The target is the translesion DNA synthesis-associated protein ImuA from an Oceanospirillaceae bacterium, or possibly one domain of it: MALTQLNQLEQQRLVWRARQVAGPDQRRQSSFYPALDQHLQGGWPQAGLVELACGAIGIGELRLLLPLLAQAKLRLQVWINPPAELNGQALSQHGISLNQTLLVRCQNPQHALWSAEQSLTSGCCSHLLLWGPNLTSTQAKRLQVAAKDNQVLMFWLHSQPAPSASALPISARLALTPQATGLSLQIYKSQGQWPQHPCHINMHQLWPSLTAQPQPVANNIVVLPAQGR

The starting binder is a 117-residue nanobody: QVQLQESGGGLVQAGGSLRLSCKASGITVSNVSTTWYRQAPGKERELVALIISERLTATVDSVKGRFTISRDNVQNTVYLEMNNLKPEDTAVYYCNARIKNTLDEYWGQGTQVTVSS

Predicted complex (target, then binder):
Amino acid sequence: MALTQLNQLEQQRLVWRARQVAGPDQRRQSSFYPALDQHLQGGWPQAGLVELACGAIGIGELRLLLPLLAQAKLRLQVWINPPAELNGQALSQHGISLNQTLLVRCQNPQHALWSAEQSLTSGCCSHLLLWGPNLTSTQAKRLQVAAKDNQVLMFWLHSQPAPSASALPISARLALTPQATGLSLQIYKSQGQWPQHPCHINMHQLWPSLTAQPQPVANNIVVLPAQGR
Amino acid sequence: QVQLQESGGGLVQAGGSLRLSCKASGITVSNVSTTWYRQAPGKERELVALIISERLTATVDSVKGRFTISRDNVQNTVYLEMNNLKPEDTAVYYCNARIKNTLDEYWGQGTQVTVSS
Repeated sequence: MALTQLNQLEQQRLVWRARQVAGPDQRRQSSFYPALDQHLQGGWPQAGLVELACGAIGIGELRLLLPLLAQAKLRLQVWINPPAELNGQALSQHGISLNQTLLVRCQNPQHALWSAEQSLTSGCCSHLLLWGPNLTSTQAKRLQVAAKDNQVLMFWLHSQPAPSASALPISARLALTPQATGLSLQIYKSQGQWPQHPCHINMHQLWPSLTAQPQPVANNIVVLPAQGR
Repeated sequence: QVQLQESGGGLVQAGGSLRLSCKASGITVSNVSTTWYRQAPGKERELVALIISERLTATVDSVKGRFTISRDNVQNTVYLEMNNLKPEDTAVYYCNARIKNTLDEYWGQGTQVTVSS
């Protein structure tokens, strides 16, 4: 009976229409870069695992994420193994509230993955950033499920220039390339259909003082002598 | 039903110590993430310390090295050990529990900590 009724609904396009209606899992959050929001069909996923292959650390990948992360949140942001020059003072200078941010540093890759899983399932976390390690398909699936089930947007950042050829069951797989004006973003996988050409993200309007080079800390603006007020 | 009972607050001289307790009933502290918040008069509530698991805890910078969060699974209680207290630590301290793999949260009624100079 269920299979016969399902076939009738598909012929009447009732099931087809239900599959095409945007549900809560397909809603997006703005990246605060209009070109990127168009390229990603509304911005970042609401929850799930997003891979960012950066080729190297410090190419401007944080500038890509900071507008999203600087929003007022009731839950924590968890940062696991960020670059060593990004400590609590550096994060505050980039507009991140330390009262809503947990920094975790682990030398053991298994402890970093364990910390990510614990943070995703904690109920306390809304956003998670993990720098390395490489993920197996099983590890990526586990993190993706935990992130979606707990309504966490997780970014996995690593130093390979592109996502690996292995299929990973995650929400998005992206590669970043530095440019003088910002970043170029190439989609290797996303939900739905996605553009095959890169998105050029101009970061000068949001980051005019950082257009010359990625810097470990942008404190040259914060420490200018005329800024005592 | 879930209840969190804070205790251990009070009046203390600057440089002194207190240990706050958050005793849970209706839930098991090993199945929740527990956060201590504080709220001074006229200020917004702020996070002080967090325990997700035995190996994943944190404190905010303003209390780092002075406050320690821990839990006792046998007593079903989370502790905040507060040392070298300062007048700016004066606040009502709240225990918050969030059930793992859910968005459900519970609050205690708070305990007053007053640090005199």

The site centers on a target helix bearing Trp114, Gln118, Thr121 and Ser122, followed by a loop with Gly123 and Cys124. The binder's CDR2 lies along the helix, CDR1 meets Ser122, and CDR3 covers the helix end and reaches target Asn150 and Gln151. Numbering is sequential along each chain, with no antibody scheme. All structures and binding changes here are computed predictions, not experimental observations. Each design is made from, and compared with, the best so far, called the reference.

Will mutating binder Arg98 to Pro let it engage the target more strongly? No, far less strongly, by prediction. In CDR3, Arg98 rests against target Gly123 and Cys124, whereas the proline design cannot be placed reliably. Losing the long side chain and constraining the backbone could both contribute.

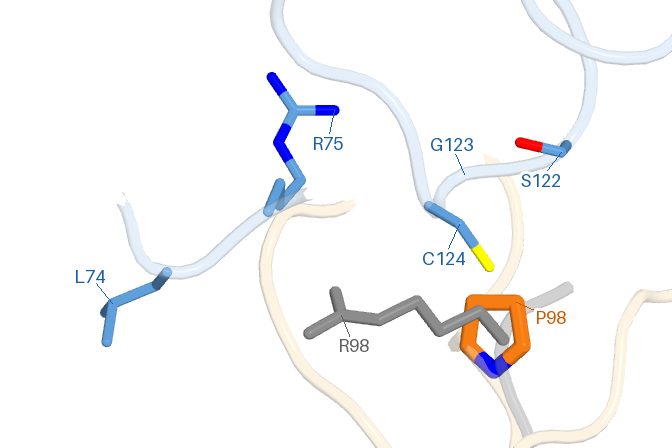
Arg98 to Pro, overlaid on the earlier pose, with the old side chain gray, the new one orange, and target residues including Gly123 and Cys124 blue. These views use one predicted model apiece and draw its polar contacts as dashes; some don't hold up in repeat predictions, and the text doesn't count them.

Is Ile52 to Pro likely to make the binder stickier? No, it is expected to be much less sticky. Ile52 of CDR2 sits against target Gln118 and Ser122, and with proline no dependable pose emerges. Proline lacks a backbone NH and may distort the loop that follows the helix.

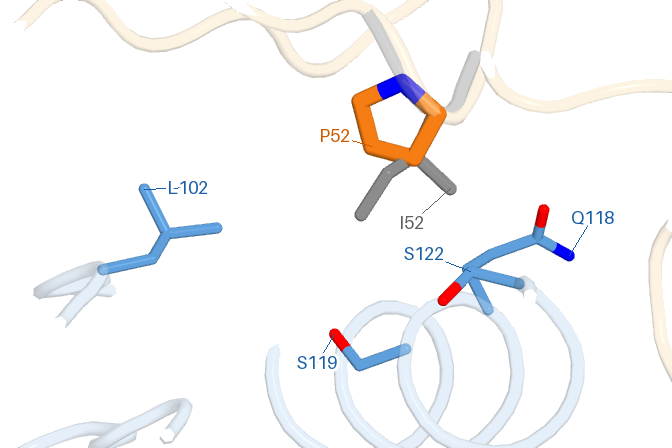
Ile52 to Pro, overlaid on the earlier pose, near target Gln118, Ser119 and Ser122.

What is the verdict on binder Leu103 to Thr? Detrimental to predicted binding. This CDR3 leucine leans on target Gln151, while the threonine design has an uncertain placement. A shorter, more polar side chain may cover the glutamine less well.

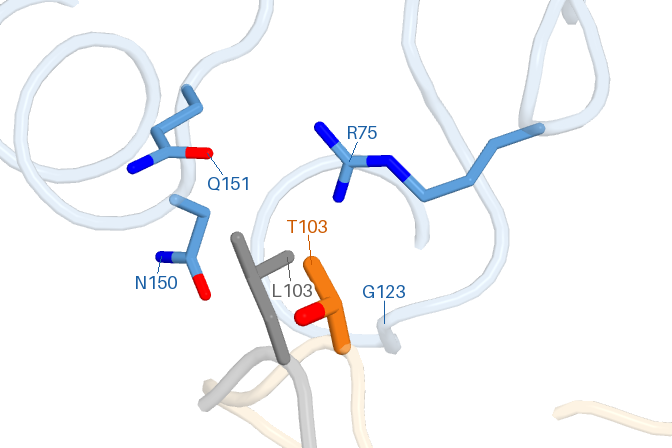
Leu103 to Thr, near target Arg75, Asn150 and Gln151.

Which way does binding move with binder Ser33 to Phe? Sharply downward, in the model. Ser33 of CDR1 nestles against target Ser122 and hydrogen-bonds to its backbone. Phenylalanine cannot make that bond, and its ring is probably too large for so close an approach. The design finds no convincing pose.

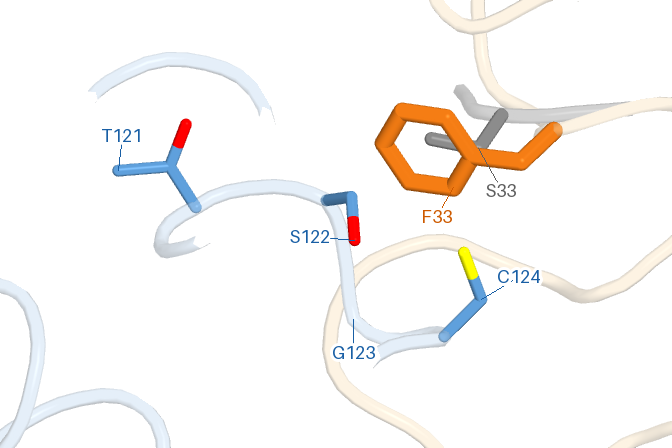
Ser33 to Phe, beside target Thr121, Ser122, Gly123 and Cys124.

True or false: Leu103 to Ile would cost the binder some binding? True, a loss is predicted. Leucine's contact with target Gln151 again gives way to an unreliable pose. Isoleucine is just as large and greasy, so hydrophobicity alone seems insufficient. Like threonine, it branches next to the backbone, which suggests that shape matters here.

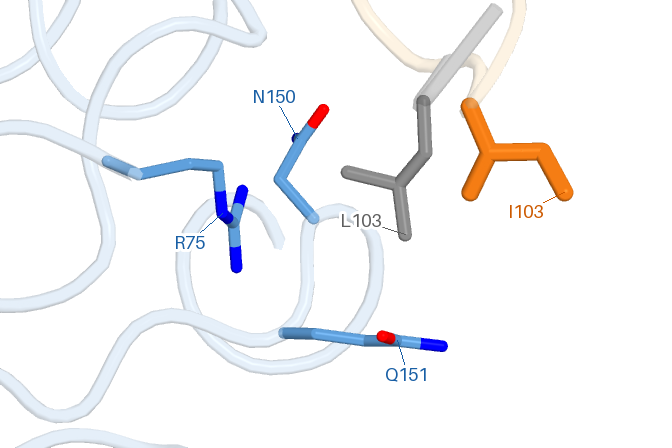
Leu103 to Ile, overlaid on the earlier pose, near target Arg75, Asn150 and Gln151.

Will Val32 to Leu let the binder engage the target more strongly? Yes, more strongly by prediction, and this design becomes the reference. Neither side chain at this CDR1 position keeps a consistent contact with the target, so contacts do not explain the gain. Leucine might help position neighboring binder Ser33.

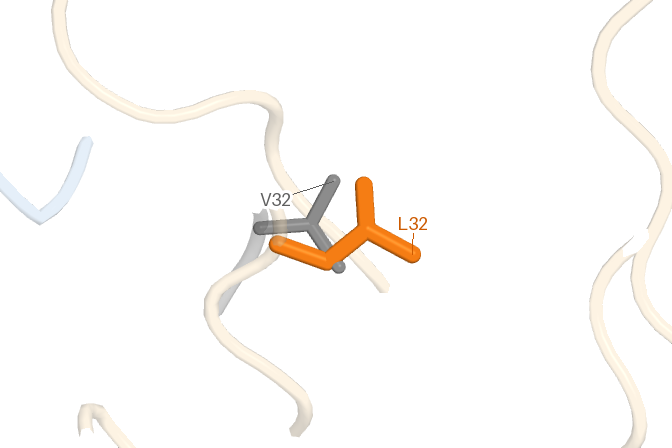
Val32 to Leu, with no target residue close enough to draw.

Is Ile99 to Val likely to make the binder stickier? Yes, it is predicted to be stickier, and Val99 joins Leu32 in the reference. Both versions of this CDR3 residue only graze target Ser122. Elsewhere, binder Leu50 and Ala58 lose their packing against target Leu102, as does binder Leu56 against target Ser115. These contact changes leave the improvement unexplained.

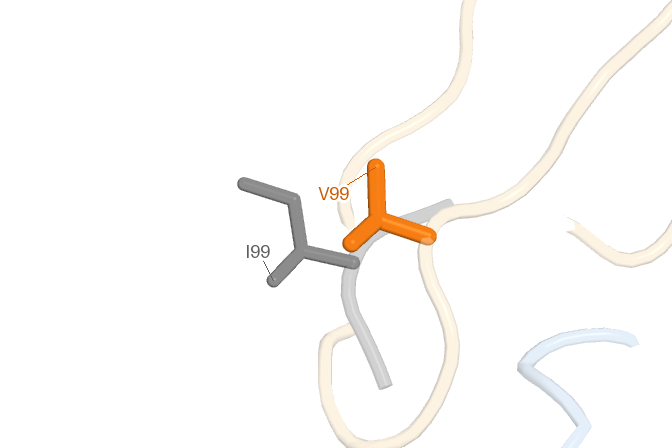
Ile99 to Val, with no target residue within drawing range.

What is the verdict on binder Asn101 to His? Detrimental, as computed. Both residues at this CDR3 position lie against target Thr121 and form a backbone-to-backbone hydrogen bond with it. The binder's pose shifts, however, perhaps to accommodate the ring in this version of the interface.

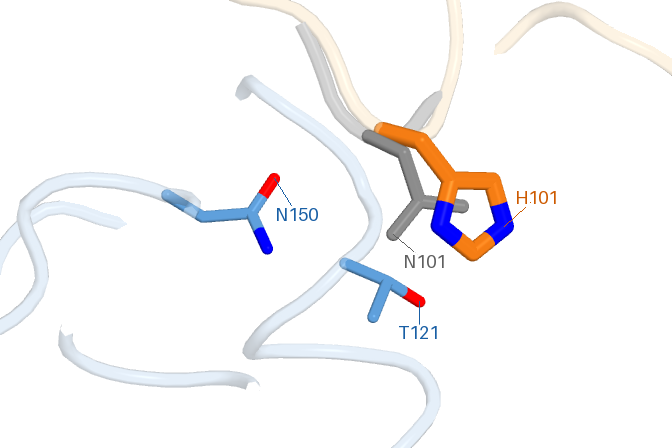
Asn101 to His, beside target Thr121 and Asn150.

In which direction does binder Thr102 to Tyr take binding? Steeply downward, according to the prediction. Old and new residues alike only brush target Gly123 and Asn150, but the binder changes position. Those faint contacts do not account for the loss, though the bulky ring may alter how CDR3 settles.

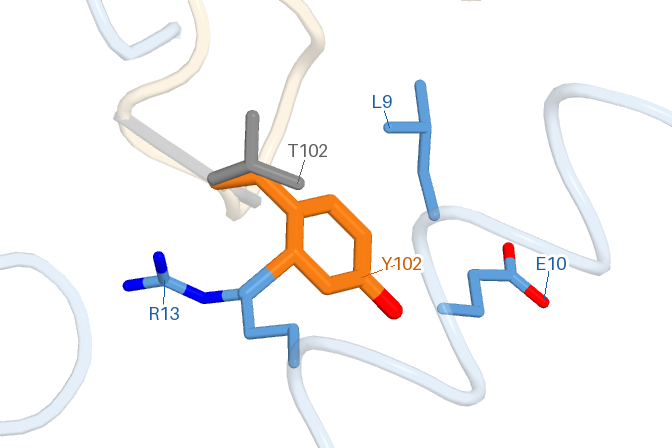
Thr102 to Tyr, with the old binder overlaid on the new pose, near target Leu9, Glu10 and Arg13.

True or false: Lys100 to Ile would cost the binder some binding? True, and the predicted cost is large. Lys100 of CDR3 lies against target Ser122, while the isoleucine design has no trustworthy placement. A flexible chain with a charged tip may suit this polar spot better than a stiff, greasy one.

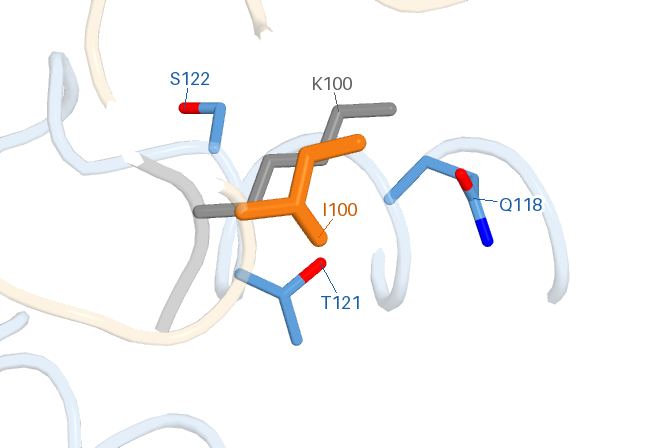
Lys100 to Ile, near target Gln118, Thr121 and Ser122.

Will Asn101 to Leu let the binder engage the target more strongly? No, far less strongly in the model. Asparagine's packing and backbone bond with target Thr121 give way to an uncertain pose. Since histidine keeps both, the position may need a polar or flat side chain to hold its backbone in place.

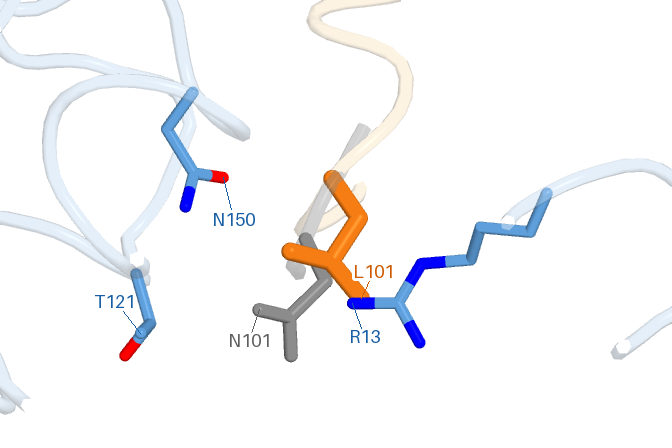
Asn101 to Leu, near target Arg13, Thr121 and Asn150.

Is Ala58 to Lys likely to make the binder stickier? Yes, it is expected to be stickier, and the reference takes on Lys58. This CDR2 alanine only skims target Leu102 and Leu224. Lysine hydrogen-bonds to the backbones of target Leu98 and Thr101 and rests against target Asn99 and Thr101. Its length plausibly brings an amino group to carbonyl oxygens beyond alanine's reach. Other contacts form too: binder Leu50 with target Leu76, binder Leu56 with target Ser115, and binder Val60 with target Asn99.

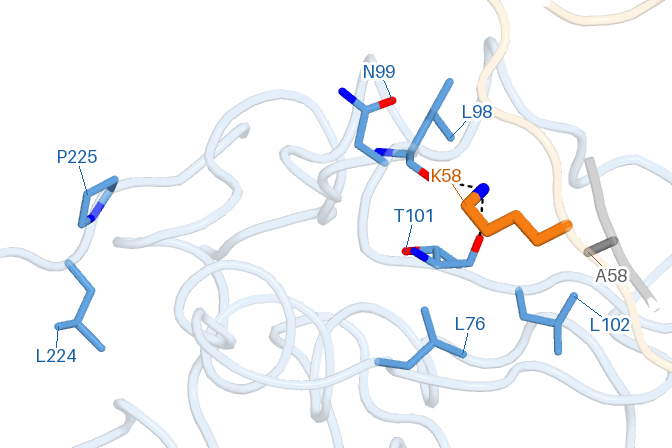
Ala58 to Lys, among target residues including Leu98, Asn99, Thr101 and Leu102.

What is the verdict on binder Thr57 to Met? Neutral for predicted binding, so the reference keeps threonine. Either residue at this CDR2 position makes only glancing contact with target Leu102, so the extra length apparently finds little to hold. Binder Ile52 loses its contact with target Gln118, and binder Ser53 with target Trp114, at no evident net cost.

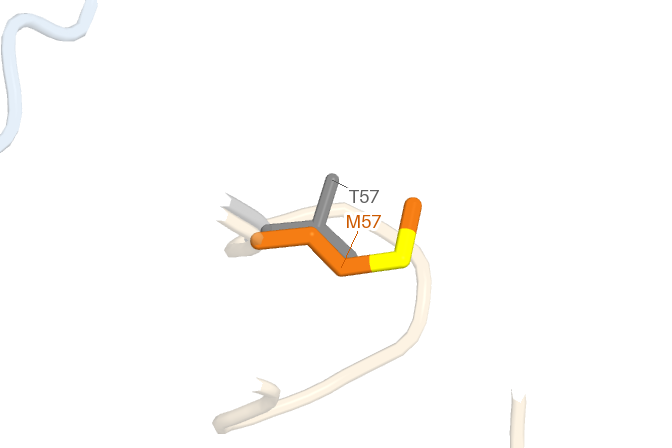
Thr57 to Met, with no target residue near enough to show.

Which way does binding move with binder Asn101 to His, now that Lys58 is present? There is no appreciable predicted change, and asparagine stays. Histidine retains the packing and backbone bond with target Thr121 but lacks the hydrogen bond to target Asn150 that asparagine makes in this reference. That bond therefore seems dispensable. The same mutation is unfavorable without Lys58, so the added anchor may help the binder tolerate it.

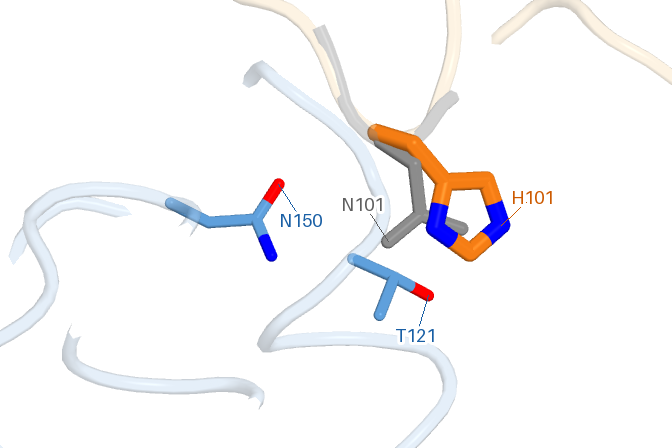
Asn101 to His in the Lys58 background, beside target Thr121 and Asn150.

The best design overall combines Val32 to Leu, Ile99 to Val and Ala58 to Lys. Its interface is confidently modelled, and it is predicted to bind far better than the start: QVQLQESGGGLVQAGGSLRLSCKASGITVSNLSTTWYRQAPGKERELVALIISERLTKTVDSVKGRFTISRDNVQNTVYLEMNNLKPEDTAVYYCNARVKNTLDEYWGQGTQVTVSS

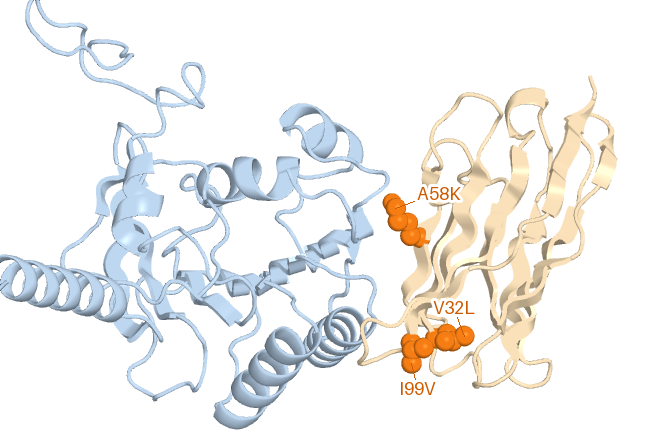
The final complex, with the target pale blue, the binder pale orange, and side chains that differ from the start as orange spheres.

What does this target want from a binder? The predictions favor a close fit around target Thr121 to Cys124: a small hydrogen-bonding serine at binder position 33, isoleucine at 52, the long side chains of Arg98 and Lys100, and a polar residue at 101, most reliably asparagine, whose backbone pairs with target Thr121. Binder Ser53, Arg55 and Leu56 cover target Trp114, though their alternatives are untested. On the flanks, the predictions prefer binder Leu103 against target Gln151 and binder Lys58 reaching the backbone of target Leu98 and Thr101. They also favor binder Leu32 and Val99, despite little or no direct contact. In the binder, they argue against proline at 52 or 98, large aromatic rings at 33 or 102, greasy replacements at 100 or 101, and branching next to the backbone at 103.